# Editing a minibinder against S-ribosylhomocysteine lyase

The target is bacterial S-ribosylhomocysteine lyase.

Target sequence: MANVESFDLDHTKVQAPYVRLAGVKTTPRGDQISKYDLRLLQPNRGAIEPAALHTLEHLLAGYLRDHLQNVVDVSPMGCRTGLYLAVIGEPDEEGVLQAFEAALRDTATHDRPIPGVSELECGNYRDHDLQAARQYARDALTQGLKVQKTILLQR

Starting binder: SDRDDDLRELFEELIDAIENGDFSPDDPAFNALFGDDPEDWFAFFSNDDAGSPERLLRFLRNLYDYFFS

Backbone model:
């Protein structure tokens, strides 16, 4: 069974919202690729509704790319408390934090149609909630984001 | 370079295999590209949504574009 990185994190010792470096690998071409845990809600204290999370995914896919070079992927977490970001480049937690904050500000003020919402572009185009997504972005900004270091679960 | 051409070909073979429904974790192109620890790479691509060919394909297309476009 493959090792899933998030299973080694002590989720009781983190304080959301945050950016956390979740892994670094070297691609076949020799570039580094860094994966980040972009956490919006405190683990085990609730979950983002599927419609709101789907909207956050669509908005952040665009807005993170406005503030970061070489974004490879933005995807929601299965636990629905945040998203993963993958970026080509050496680790830069503070740079990602600033980009995430900027993208959350863009999300909180988004006043046009959600990008990529159509039968052609999206697998479930009716499952969106812009007002909730904007509220989650505002709430995270109000609480204040930080860089979170990984605290491994003691076994 | 010859190495870049070899990598592009392997990515194209892997992407084609996934698009055609022919992919398995034992795929020869996958192992050639990610061979040192293919299970860790599969977990990295899939995040906590293991077994999603759509996420793997999206990730691979994005890497392909970064490397070769």
């Amino acid at each position: 069974m493959a090792n899933v990185e998030s299973f080694d994190l002590d989720h009781t010792k983190v304080q959301a919202p945050y950016v956390r470096l979740a892994g670094v690998k070297t691609t076949p071409r020799g570039d580094q690729i860094s994966k980040y845990d972009l956490r919006l809600l405190q683990p085990n204290r609730g979950a983002i509704e599927p419609a709101a999370l789907h909207t956050l995914e669509h908005l952040l896919a665009g807005y993170l790319r406005d503030h970061l070079q070489n974004v490879v992927d933005v995807s929601p977490m299965g636990c629905r408390t945040g998203l993963y970001l993958a970026v080509i480049g050496e680790p830069d937690e503070e740079g990602v934090l600033q980009a995430f904050e900027a993208a959350l500000r863009d999300t909180a003020t988004h006043d046009r149609p959600i990008p990529g919402v159509s039968e052609l572009e999206c697998g479930n185009y009716r499952d969106h909630d812009l007002q909730a997504a904007r509220q989650y972005a505002r709430d995270a900004l109000t609480q204040g984001l930080k860089v979170q270091k990984t605290i491994l679960l003691q076994r | 370079s010859d190495r870049d051409d070899d990598l592009r070909e392997l990515f194209e073979e892997l992407i084609d295999a996934i698009e055609n429904g022919d992919f398995s974790p034992d795929d020869p192109a996958f192992n050639a590209l990610f061979g040192d620890d293919p299970e860790d790479w599969f977990a990295f691509f899939s995040n906590d949504d293991a077994g999603s060919p759509e996420r793997l394909l999206r990730f691979l297309r994005n890497l392909y574009d970064y490397f070769f476009s």

Nothing here has been measured; all structures and effects on binding are computed predictions.

## 1. Binder position 67

The edit is p.Phe67Tyr, and predicted binding improves. In the binder's fourth helix, Phe67 rests against target Thr27 and Arg29. Tyrosine keeps that packing and adds hydrogen bonds to Thr27 and Asp31, though the backbone bond to Arg29 goes. Its hydroxyl probably suits the polar groups bordering the ring. This variant becomes the parent, the best design so far and the basis for further edits.

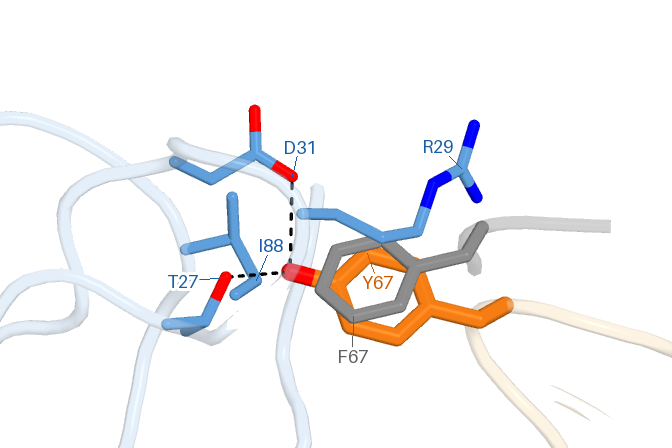
The p.Phe67Tyr edit beside target Thr27, Arg29, Asp31 and Ile88, with the old side chain gray, the new one orange and target residues blue. Here and below, any dashes link polar atoms that lie close in one sampled model; the text counts only contacts that most of the models share.

## 2. Binder position 7

With p.Leu7Ile, the binder is predicted to perform like the parent. Leu7, in the first helix, touches Pro28 and Arg29 in a target loop; isoleucine reaches only Arg29. Binder Phe68 also comes against Arg29, perhaps compensating. The parent is retained.

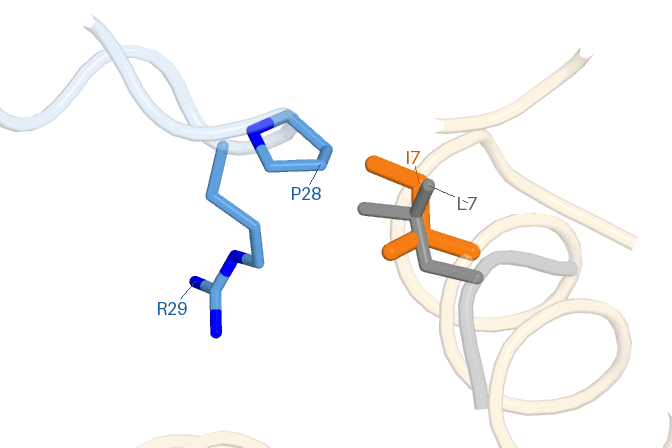
The p.Leu7Ile edit with target Pro28 and Arg29.

## 3. Binder position 41

Under p.Trp41Met, predicted binding is essentially unaffected. The tryptophan, in the third helix, spreads across target Lys25, Thr26, Thr27 and Ile33, whereas the slimmer methionine meets only Lys25. Binder Phe11 gains contact with target Pro28. The large ring appears dispensable, but the parent keeps it for now.

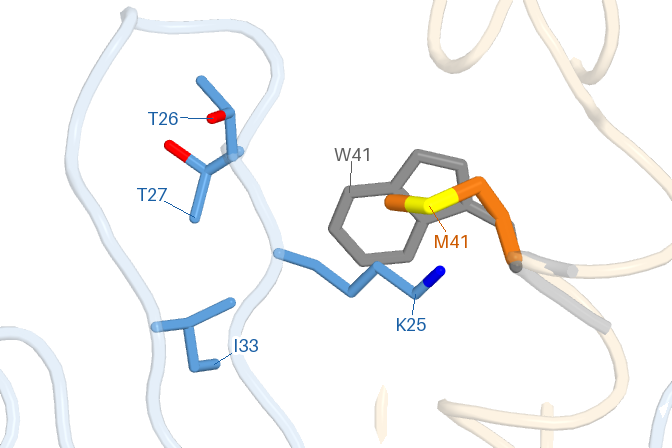
The p.Trp41Met edit with target Lys25, Thr26, Thr27 and Ile33.

## 4. Binder positions 39 and 55

The binder is changed by p.Glu39Leu/p.Arg55Val, and the modelled result is impaired binding. Position 39, in the third helix, touches target Ala2 either way. Arg55, in the fourth, hydrogen-bonds to target Ser75 and the backbone of Pro76, which short, nonpolar valine cannot do. That loss is a plausible cause, though the edits are not separated. Neither is kept.

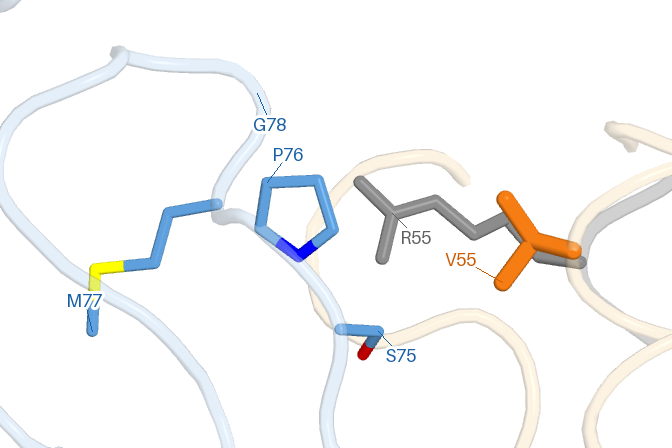
The p.Arg55Val edit with target Ser75, Pro76, Met77 and Gly78.

## 5. Binder positions 48 and 69

The predicted effect of p.Asp48Gly/p.Ser69Asn is a reduction in binding. Asp48, in a binder loop, hydrogen-bonds to the backbone of target Gly78; glycine loses this bond and merely grazes target Val4. Position 69 has no lasting target contact in either form. A looser loop may be responsible, but the pairing leaves this uncertain. The parent stands.

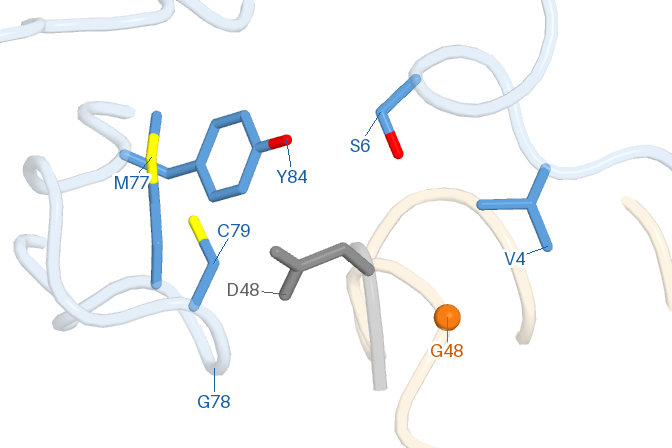
The p.Asp48Gly edit with target residues including Val4, Met77 and Gly78.

## 6. Binder position 34

Carrying p.Phe34Tyr, the binder is expected to bind less readily. Either ring, in the second helix, lies against target Pro28, and the added hydroxyl finds no target partner. Elsewhere, binder Tyr66 loses its packing with target Val72, and Tyr67 with Thr27. A polar tip may sit poorly in this nonpolar contact. The edit is dropped.

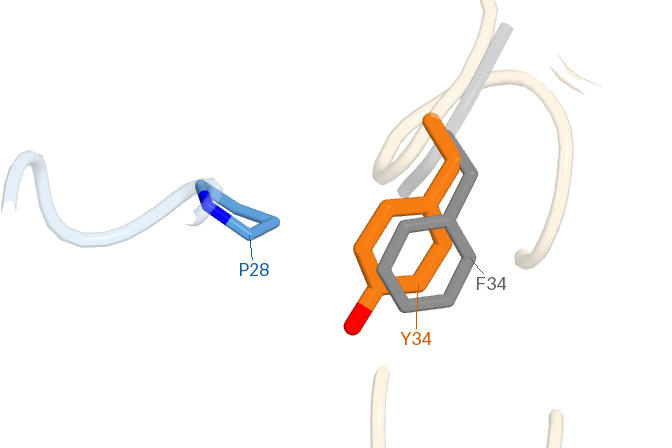
The p.Phe34Tyr edit with target Pro28.

## 7. Binder positions 39 and 67

The edits are p.Glu39Asp/p.Tyr67Leu, and predicted binding worsens sharply. Aspartate preserves the contact with target Ala2. Leucine, lacking both ring and hydroxyl, gives up Thr27 and Asp31 and holds only Arg29. Binder Asp4 also loses its salt bridge to target Arg29. Variant 1 makes position 67 the likelier cause, without excluding position 39. Both edits are discarded.

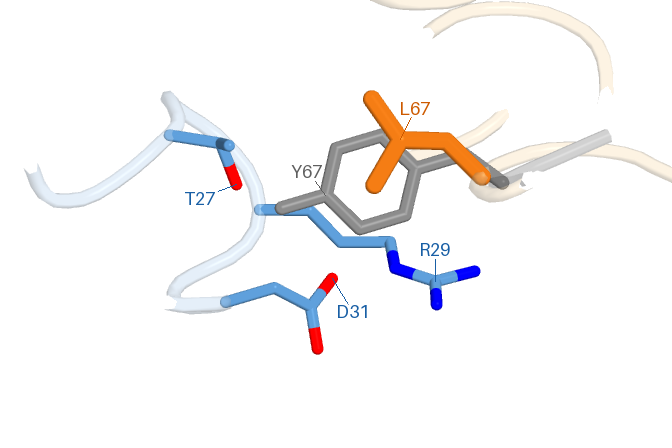
The p.Tyr67Leu edit with target Thr27, Arg29 and Asp31, the old binder laid onto the new pose.

## 8. Binder positions 4 and 49

With p.Asp4Val/p.Asp49Arg, the binder is predicted to fall far below the parent. Valine removes the first helix's salt bridge to target Arg29, and binder Arg3 and Leu7 also let go of that target loop. At loop position 49, aspartate only brushes target Gly78, while arginine settles against Pro76 and Gly78. The added packing may not repay the losses, though either edit could be harmful. The parent is unchanged.

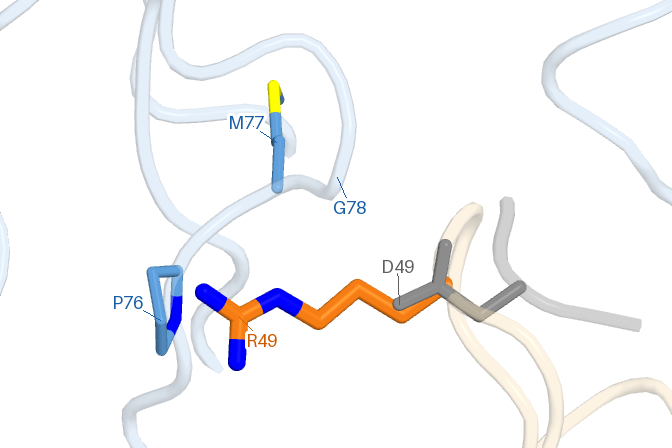
The p.Asp49Arg edit with target Pro76, Met77 and Gly78.

## 9. Binder positions 44 and 58

Under p.Phe44Tyr/p.Arg58Lys, predicted binding stays about level. In the third helix, Tyr44 still covers target Lys25, Ile33 and Lys35, losing Gly23 but gaining a hydrogen bond to the Ile33 backbone. In the fourth, Lys58 reproduces arginine's salt bridges to target Glu57 and Asp73 and its bond to the Val74 backbone. These conservative edits appear tolerated together, but are not adopted.

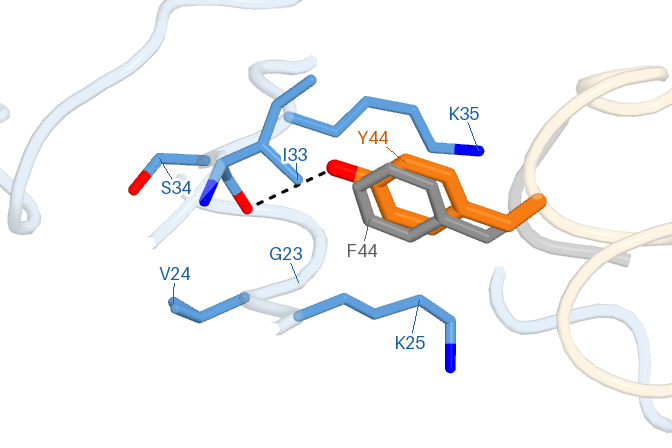
The p.Phe44Tyr edit with target residues including Gly23, Lys25, Ile33 and Lys35.

## 10. Binder positions 25 and 41

The binder is changed by p.Pro25Ile/p.Trp41Met, and the modelled result is enhanced binding. Met41 again touches only target Lys25, and binder Phe11 again meets Pro28. Binder Asn47 switches a hydrogen bond from target Lys35 to Asp73. Since methionine alone is neutral, the gain seems to require Ile25, alone or in combination. That loop position makes no stable target contact, so the effect is presumably indirect. This variant becomes the parent.

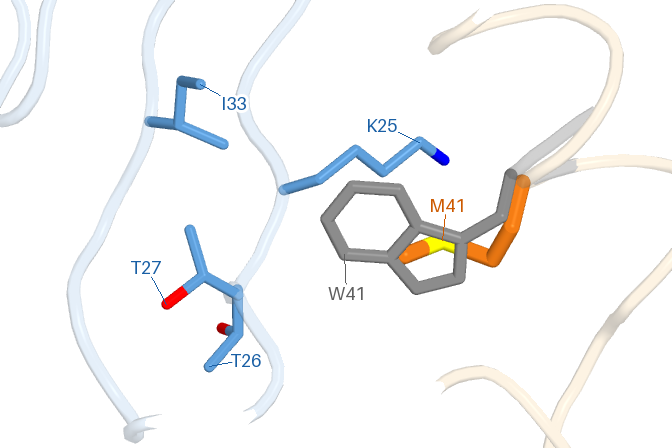
The p.Trp41Met edit with target Lys25, Thr26, Thr27 and Ile33.

## 11. Binder positions 43 and 58

The predicted effect of p.Ala43Gly/p.Arg58Pro is a large reduction in binding. Position 43, in the third helix, only skims target Ala2, Asn3 and Lys35 before and after. Proline abandons Arg58's salt bridges and hydrogen bonds, and neighbouring Phe59 loses target Ile33. Glycine and proline both tend to destabilize helices, so either may contribute. Neither is carried forward.

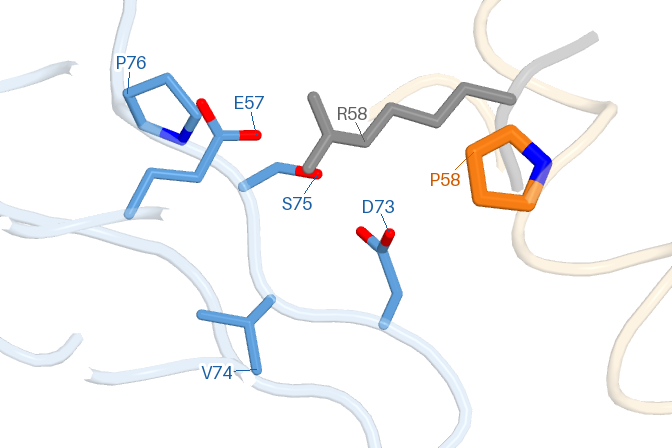
The p.Arg58Pro edit with target Glu57, Asp73, Val74, Ser75 and Pro76.

## 12. Binder position 58

Carrying p.Arg58Glu, the binder is expected to bind much as before. Glutamate forfeits the salt bridges to target Glu57 and Asp73 and puts a like charge near Glu57, while binder Asp49 gains contact with target Phe7. The contacts do not explain this tolerance, but it implies that positive charge is not essential here. The parent keeps arginine.

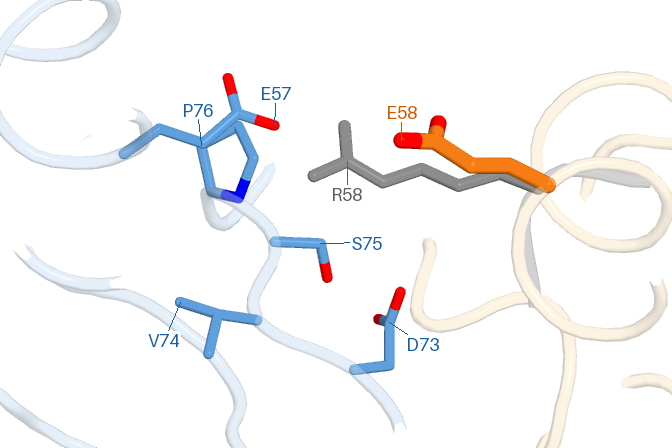
The p.Arg58Glu edit with target Glu57, Asp73, Val74, Ser75 and Pro76.

## 13. Binder positions 40 and 67

The edits are p.Asp40Glu/p.Tyr67Phe, and predicted binding worsens. Either acid at position 40, in the third helix, pairs with target Lys25. Phenylalanine loses the hydrogen bonds to target Thr27 and Asp31, and binder Asp4 loses its bridge to Arg29. This mirrors variant 1 and points to the missing hydroxyl, although Glu40 is untested alone. The parent stands.

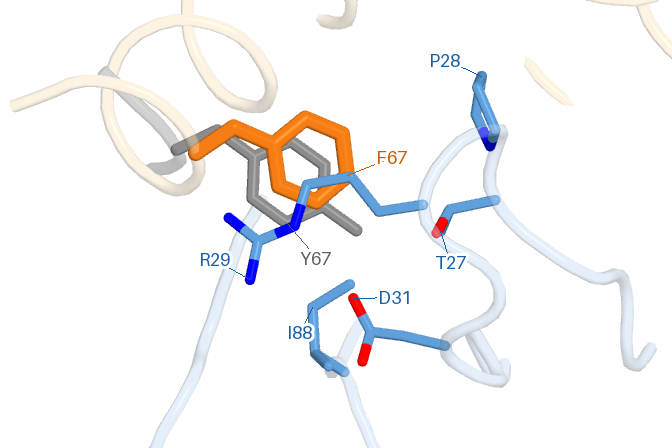
The p.Tyr67Phe edit with target residues including Thr27, Arg29 and Asp31.

## 14. Binder position 34

With p.Phe34Tyr, now on the newer parent, the binder is predicted to perform far worse. The ring still meets target Pro28 and no other contact changes, so the contacts leave the loss unexplained. The cost of burying an unpaired hydroxyl would fit both this result and variant 6. Phenylalanine stays.

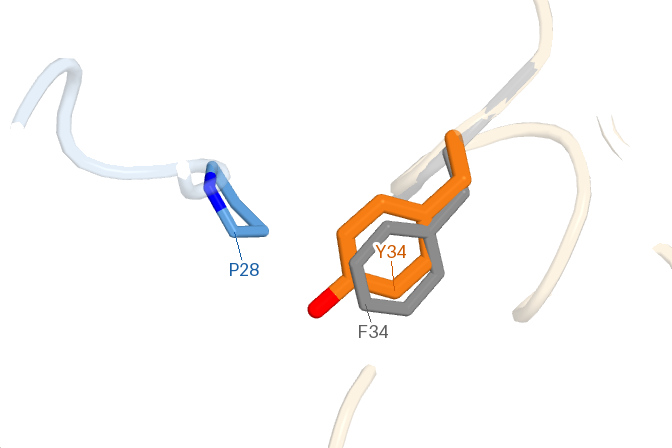
The p.Phe34Tyr edit with target Pro28.

## 15. Binder position 22

Under p.Asp22Thr, predicted binding improves. Neither residue at this loop position stays in contact with the target, and the interface offers no explanation. Removing a charge from a very acidic binder, or changing the loop's preferred shape, might help indirectly. This variant becomes the parent.

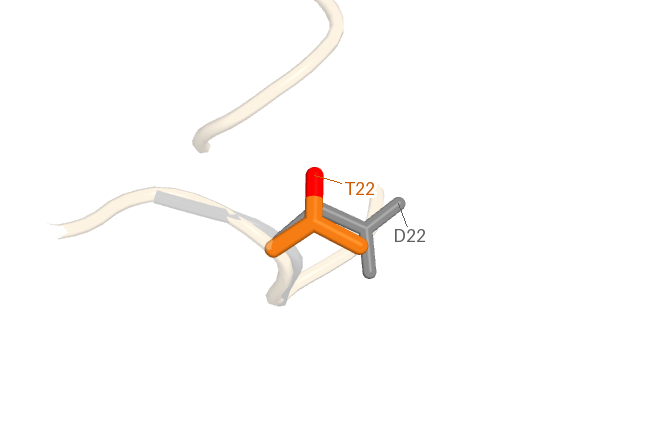
The p.Asp22Thr edit, with no target residue close enough to be drawn.

## 16. Binder position 58

The binder is changed by p.Arg58Tyr, and the modelled result is severely impaired binding. Tyrosine keeps none of arginine's links to target Glu57, Asp73, Val74 or Ser75, and binder Phe45 loses its contact with target Lys25. Because glutamate is tolerated, lost salt bridges cannot be the whole reason; a bulky, rigid ring may fit poorly where flexible polar chains can adjust. The edit is dropped.

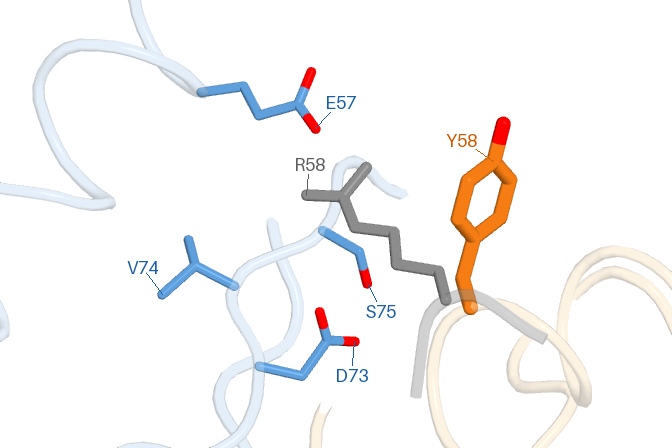
The p.Arg58Tyr edit with target Glu57, Asp73, Val74 and Ser75.

## The resulting design

The best design is variant 15, carrying p.Asp22Thr/p.Pro25Ile/p.Trp41Met/p.Phe67Tyr. It is predicted to bind far better than the starting binder, and its interface is modelled with confidence.

Final binder: SDRDDDLRELFEELIDAIENGTFSIDDPAFNALFGDDPEDMFAFFSNDDAGSPERLLRFLRNLYDYYFS

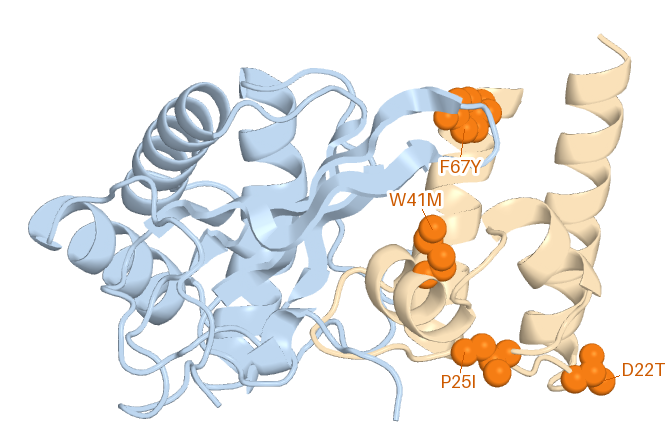
The final complex, with the target pale blue, the binder pale orange and side chains that differ from the start as orange spheres.

## What the target asks of a binder

Around target Thr27 to Asp31, the predictions favor tyrosine at binder position 67, combining ring packing with hydrogen bonds, and phenylalanine at 34 against Pro28. Binder Leu7 and Phe11 add nonpolar contact, and Asp4 pairs with target Arg29.

On the target's strands, binder Phe44, Phe45, Phe59, Leu63 and Tyr66 cover a surface that includes Ile33, Val72 and Ile88, though most of these binder positions are untested. An acid at 40 meets target Lys25, and methionine suffices at 41. Asp48 and Arg55 bond to the target backbone at Gly78 and Pro76, and appear worth keeping on the evidence of paired edits. Position 58 accepts flexible side chains of either charge. Away from the interface, Thr22 is favored, as is Ile25 alongside Met41.

The predictions disfavor tyrosine at 34 or 58. Less directly, they argue against losing the ring or hydroxyl at 67, removing the acids at 4 and 49 together, and placing glycine or proline within the contacting helices.